The starting design was a 66-residue minibinder that lay with its third helix and the preceding loop against a DUF2384 domain-containing protein from an Acidiferrobacteraceae bacterium. All structures and outcomes described here were predicted by computation, and none was measured.

Target sequence: MHYISVESCRSPEQLTRAVLQVSEMLGMYRAELARVLGLQCGDIGTLLNDKQYLKPDTEAWQQARSFIDFYQILYKRMDGKEPEICHWLRSDNADLKGVPLLLMVDDGQLPRVRQYLLKQTRSSQ

Starting binder sequence: MRAIRKAFKEVFEEYPEYRNKYPALYDTEHISDEEQKGLFRIHGKRLLRRRPEIKRLFYKYLRKYQ

Predicted complex (target, then binder):
Amino acid sequence: MHYISVESCRSPEQLTRAVLQVSEMLGMYRAELARVLGLQCGDIGTLLNDKQYLKPDTEAWQQARSFIDFYQILYKRMDGKEPEICHWLRSDNADLKGVPLLLMVDDGQLPRVRQYLLKQTRSSQ
Amino acid sequence: MRAIRKAFKEVFEEYPEYRNKYPALYDTEHISDEEQKGLFRIHGKRLLRRRPEIKRLFYKYLRKYQ
């Protein structure tokens, strides 16, 4: 599993490749990524085959940047360990009162899950 | 499965507000059968557990298409 910084994603091509790579590393279905970005499954297909890139000043652009930023925080918290990252995303979380991945995909709660991780980073354990 | 796809299509005709929230369960054209099974297990079943009115309607149509 690789570290990816949203700060290194300045062009449409860079951001598109990065968010697709994050999605693949997290083992997400295409439809799950589509829901996070506010796109349709067919739109993800056009990104995967380099027919299109994410466009600045769109919701999908903002969501992709937010999602990569979330990935960075989680990656650092789990010391880049893929099994722990993937398990955390798919396990019920008592503090969030739900499964983090499902909260982000089904319930549109990426900002809430991201903020939770930021608060946990400040808390010493 | 074809019956599951048909059942959700009927449900989303009656509850169109769910189409945009669950595109993976409605727009299946670009999704393999294997991926659809995974999406149903994870996201479809979650929807059915959370919304009893959707669950009842889904199983009504599922029986019709089996």

On the binder's third helix, Glu35 lay against the target's Tyr29 and hydrogen-bonded to the backbone of its Arg30 and Ala31. Binder Leu39 covered target Tyr29 and Ala31, and binder Ile42 met target Leu102. Further along, the binder's His43, Arg46 and Arg50 faced an acidic patch formed by the target's Glu32, Asp106 and Asp107. The binder's loop rested on target Ala31, Arg35, Cys41, Gly42 and Asp106. Each variant was made by mutating the template, meaning the best binder up to that point, and was compared with it.

The first variant changed glutamate 35 to methionine, and was predicted to bind far more weakly than the template. No reliable bound arrangement emerged. Methionine could in principle still lie against the target's Tyr29, but it lacks the oxygens with which glutamate engaged the target backbone, a likely cause of the loss.

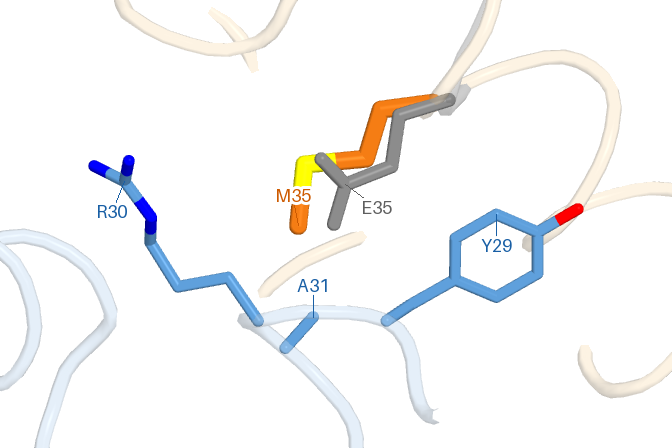
Glutamate 35 to methionine, overlaid on the template's pose, with the old side chain gray, the new one orange, and target Tyr29, Arg30 and Ala31 blue. In every panel, a dashed line is a polar contact in that particular model; a bond that most other predictions lack is treated as absent in the text.

For glutamate 35 to isoleucine together with arginine 50 to lysine, predicted binding was sharply down. The binder could not be placed with confidence. Isoleucine cannot reproduce glutamate's hydrogen bonds, whereas lysine keeps the charge that had paired with target Asp107. Chemistry made position 35 the likelier cause, but the mutations were not separated.

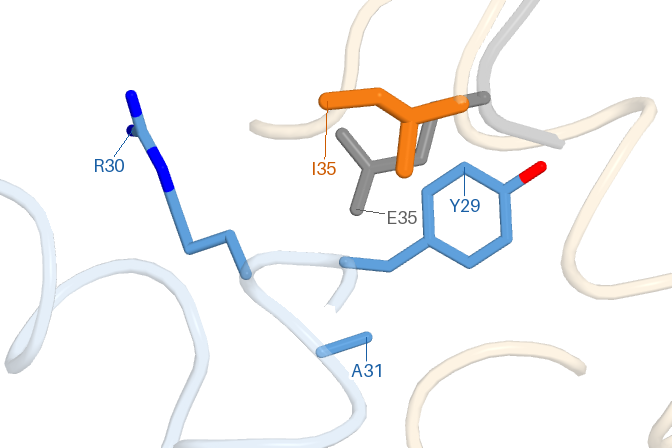
Glutamate 35 to isoleucine, overlaid on the template's pose beside target Tyr29, Arg30 and Ala31.

The model suggested that isoleucine 31 to valine, combined with glutamate 35 to lysine, left affinity much lower than before. The pose became uncertain. Valine trimmed a side chain that had touched target Cys41, and lysine put a positive hydrogen-bond donor where an acceptor had met the target backbone. Either could have contributed.

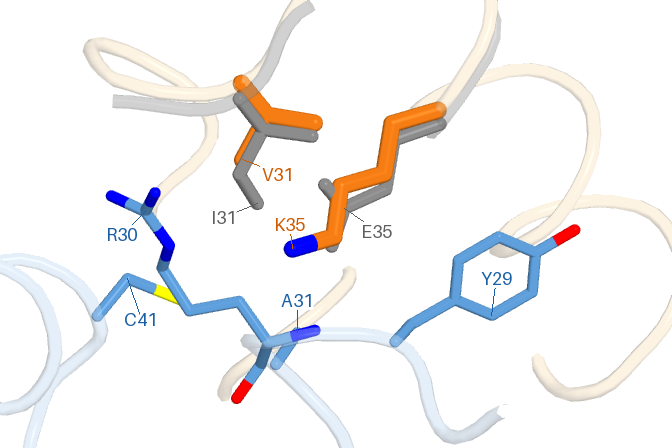
Isoleucine 31 to valine and glutamate 35 to lysine, overlaid on the template's pose near target Tyr29, Arg30, Ala31 and Cys41.

For the histidine 43 to arginine variant, computed affinity declined steeply. Histidine had hydrogen-bonded to the target's Glu32 and Asp106 while fitting against them and Val105, and arginine gave no dependable pose. Although a positive charge might seem suited to these acids, the site probably depended on the size and bonding geometry of the compact ring.

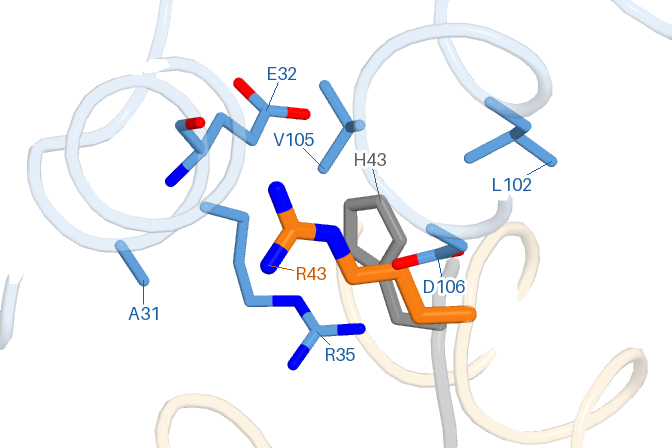
Histidine 43 to arginine, among target residues including Glu32, Val105 and Asp106.

Against the template, a variant changing isoleucine 42 to valine and arginine 50 to valine was expected to bind far more weakly. Its placement was unresolved. One mutation shortened the side chain that reached target Leu102, and the other removed the charge needed for the salt bridge to target Asp107. Their shares in the loss could not be told apart.

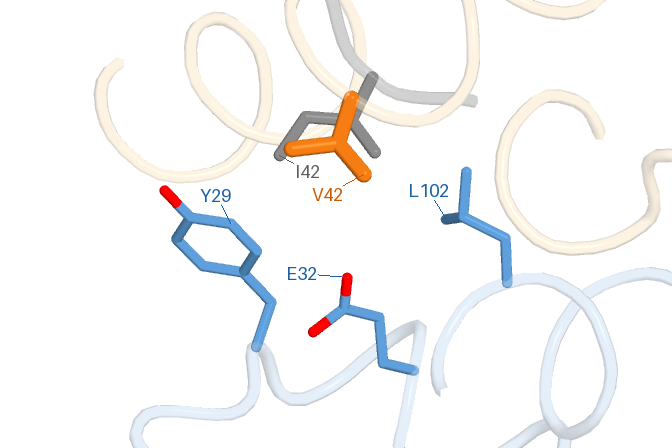
Isoleucine 42 to valine, with target Tyr29, Glu32 and Leu102.

With leucine 39 to histidine, modelled binding was down by a wide margin. Leucine had offered a nonpolar surface to the target's Tyr29 and Ala31, and no convincing complex was found with histidine. The more polar ring may have been costly to bury against an aromatic side chain and a methyl group.

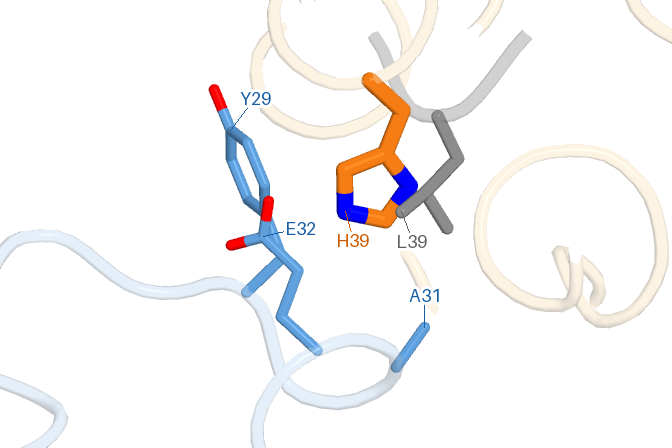
Leucine 39 to histidine, with target Tyr29, Ala31 and Glu32.

Mutating leucine 39 to tyrosine, the model suggested, left affinity higher than before. Tyrosine kept the contact with target Ala31 but gave up that with target Tyr29, and binder Pro23 no longer rested on target Arg35. The broad ring, more hydrophobic than histidine's, may have covered the surface better, although the contacts did not explain the gain. This variant became the template.

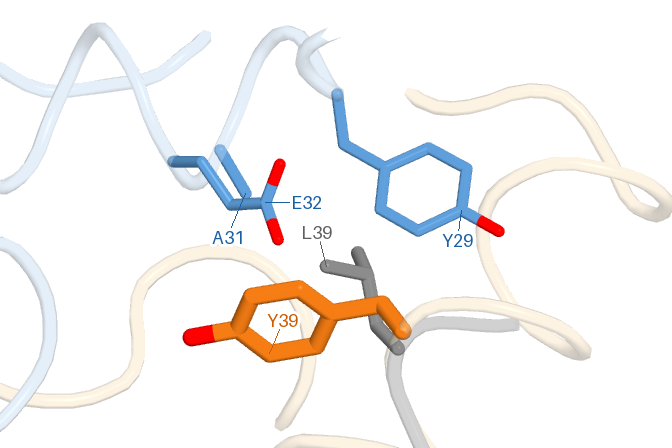
Leucine 39 to tyrosine, with target Tyr29, Ala31 and Glu32.

For serine 32 to proline, predicted affinity declined. Neither residue made a lasting contact with the target, so the interface offered no direct explanation. Proline restricts the backbone, and may have disturbed the way the binder's loop led into its third helix. Serine was retained.

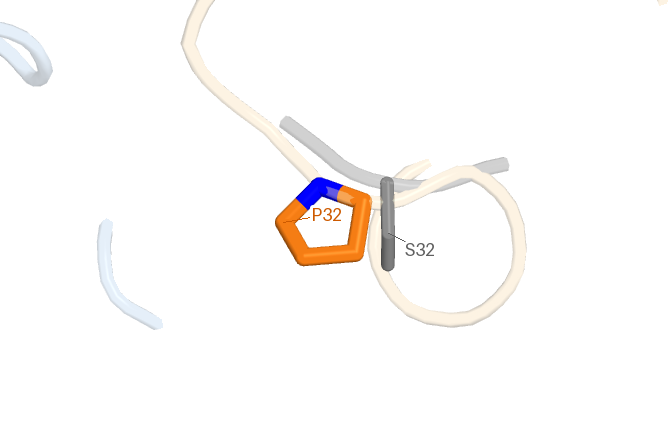
Serine 32 to proline, with no target residue near enough to be drawn.

The glutamate 35 to glutamine variant was predicted to bind much more weakly than the template. Glutamate had lain against the target's Tyr29 and Arg30 and bonded to its backbone at Arg30 and Ala31, whereas this variant had no trustworthy pose. Glutamine is similar in shape but neutral, and its presumably weaker hydrogen bonding may have been insufficient in this template.

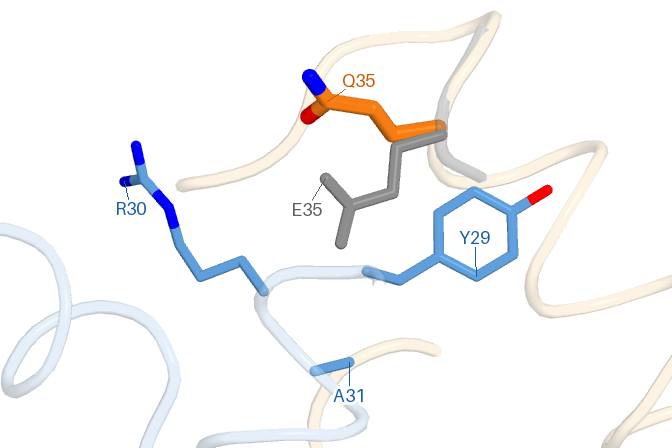
Glutamate 35 to glutamine, overlaid on the template's pose beside target Tyr29, Arg30 and Ala31.

The prediction for alanine 24 to arginine was that binding went sharply down. The small loop residue had only grazed the target's Ala31 and Cys41, yet replacing it left the binder's position in doubt. Light contact need not mean spare room, and the long, charged side chain probably could not be accommodated.

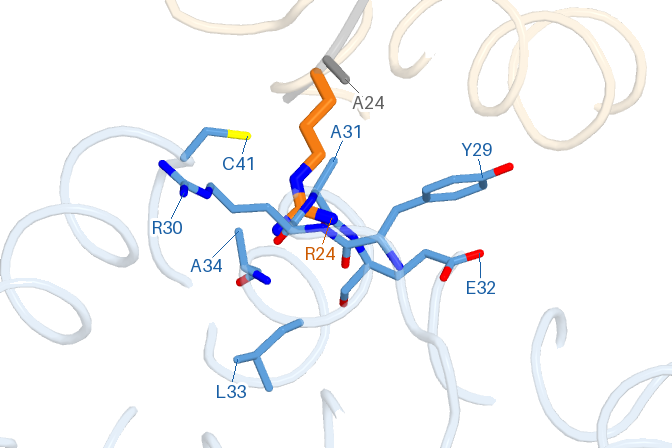
Alanine 24 to arginine, overlaid on the template's pose near target Tyr29 through Ala34 and Cys41.

According to the model, tyrosine 39 to phenylalanine with isoleucine 42 to glutamine left affinity far lower than before. No well-defined complex emerged. The ring over target Ala31 lost its hydroxyl, and a polar amide replaced the hydrocarbon beside target Leu102. The paired mutations did not show which mattered more.

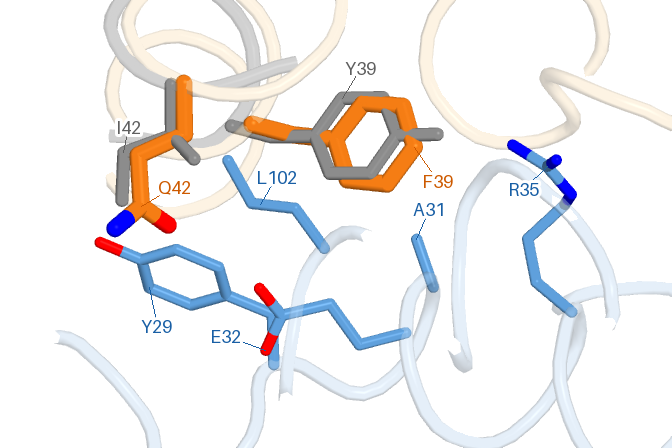
Tyrosine 39 to phenylalanine and isoleucine 42 to glutamine, with target Tyr29, Ala31, Glu32, Arg35 and Leu102.

For proline 23 to glutamate together with glutamate 35 to glutamine, computed affinity improved greatly. Proline had merely brushed the target, whereas Glu23 lay against target Gln40 and hydrogen-bonded to it and to the backbone of neighbouring Cys41. Binder Gln35 kept the contact with target Tyr29 and the backbone bond to target Arg30, but not the bond to Ala31. Elsewhere, binder Lys21 gained a hydrogen bond to the backbone of target Asp106, binder Tyr39 met target Glu32, and binder Asn20 lost a hydrogen bond to target Gln40.

Glutamine alone had fared badly in the same template, so the recovery could be traced to position 23, through either new contacts or a loop freed from proline's constraint. Whether glutamine was now preferable to glutamate at position 35 remained untested. Both mutations were carried forward.

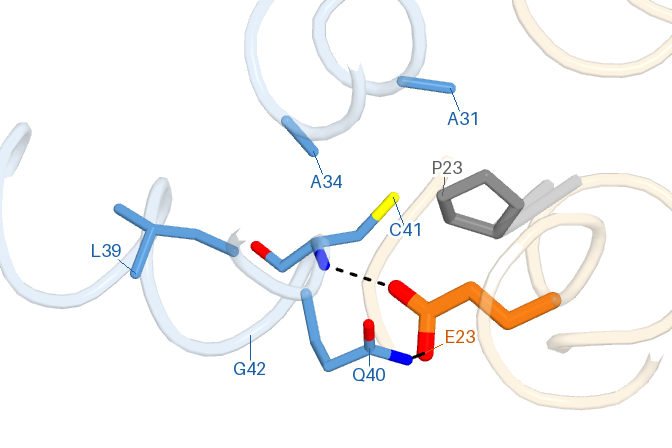
Proline 23 to glutamate, among target residues including Gln40, Cys41 and Gly42.

Compared with this new template, the glutamine 35 to methionine variant was expected to bind far more weakly. Methionine again left the pose unsettled. It has roughly glutamine's length but no amide to bond with the backbone of target Arg30, which supported the inference that this position needed a side-chain oxygen as an acceptor.

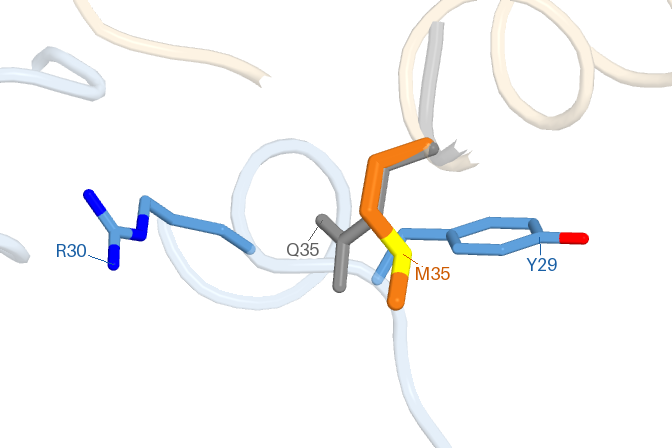
Glutamine 35 to methionine, overlaid on the template's pose beside target Tyr29 and Arg30.

With alanine 24 to leucine, predicted binding was heavily down. Alanine's light touch on target Ala31 and Cys41 gave way to a complex that could not be modelled reliably. Since a nonpolar replacement had now fared badly as well as a charged one, bulk was the simplest explanation.

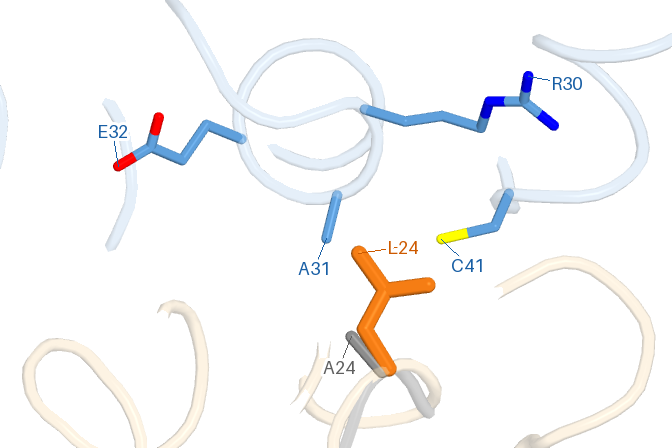
Alanine 24 to leucine, overlaid on the template's pose near target Arg30, Ala31, Glu32 and Cys41.

The model indicated that glutamate 23 to histidine left affinity higher than before. Histidine only skimmed target Gln40, giving up the hydrogen bonds to it and to the Cys41 backbone, and binder Lys21 lost its bond to target Asp106. The contacts therefore did not account for the improvement. Glutamate's bonds were evidently dispensable, and the earlier gain may have owed more to the removal of proline. His23 entered the template.

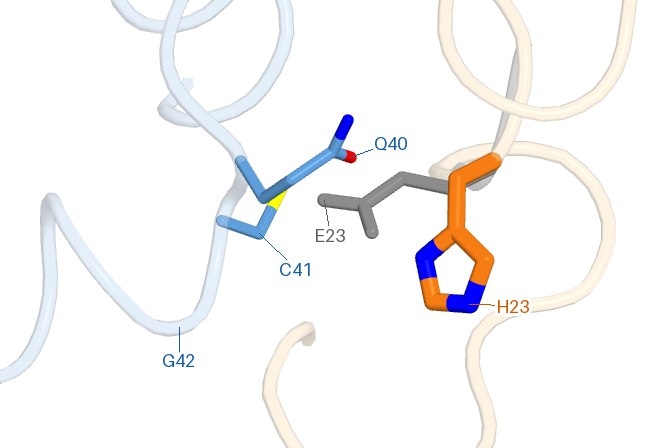
Glutamate 23 to histidine, with target Gln40, Cys41 and Gly42.

For histidine 43 to lysine, modelled affinity declined severely. No credible pose replaced the one in which histidine had bridged the target's Glu32 and Asp106 beside Val105. As with arginine, a flexible positive side chain seemed a poor substitute for the ring, and histidine was kept.

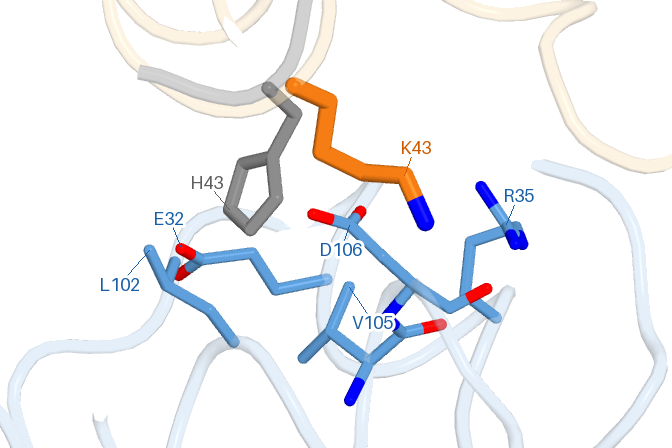
Histidine 43 to lysine, overlaid on the template's pose near target Glu32, Arg35, Leu102, Val105 and Asp106.

The best design overall thus differed from the start by proline 23 to histidine, glutamate 35 to glutamine and leucine 39 to tyrosine. It was predicted to bind far better than the starting design, with a confidently modelled interface.

Final binder sequence: MRAIRKAFKEVFEEYPEYRNKYHALYDTEHISDEQQKGYFRIHGKRLLRRRPEIKRLFYKYLRKYQ

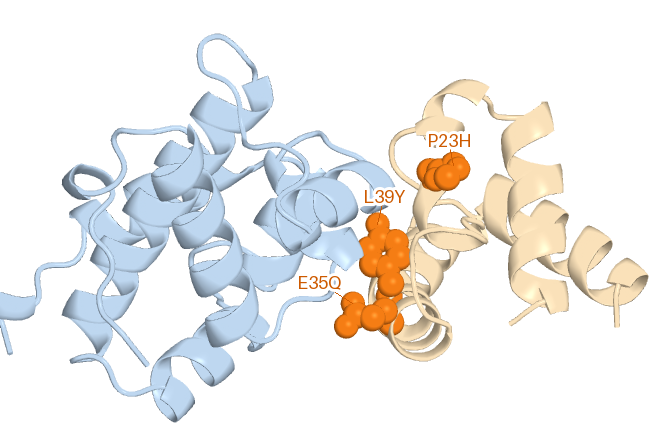
The whole final complex, with the target pale blue, the binder pale orange, and the side chains that differ from the start as orange spheres.

In this complex the binder's third helix carried much of the interface. Its Gln35 bonded to the backbone of target Arg30, its Arg41 bonded to target Tyr29, and its Tyr39 lay over target Ala31 and Glu32 while hydrogen-bonding to target Arg35. Binder His43 bridged target Glu32 and Asp106, binder Arg46 paired with target Asp106 and Asp107, and binder Arg50 also engaged that Asp107. Outside this helix, the backbones of binder Asn20, Lys21 and His30 bonded to the target, and binder His30 and Ile31 covered target Cys41.

The predictions favored a binder with histidine at 43, a large and mostly hydrophobic residue at 39, preferably tyrosine, and a hydrogen-bond acceptor at 35, where glutamine served only once Pro23 had been replaced. In the loop they favored histidine at 23, followed by glutamate, and a small alanine at 24. Arginines at 46 and 50 complemented the acidic patch, although neither they nor Ile42 were tested alone. The predictions argued against nonpolar or positive side chains at 35, long cations at 43, histidine at 39, bulk at 24 and proline at 32.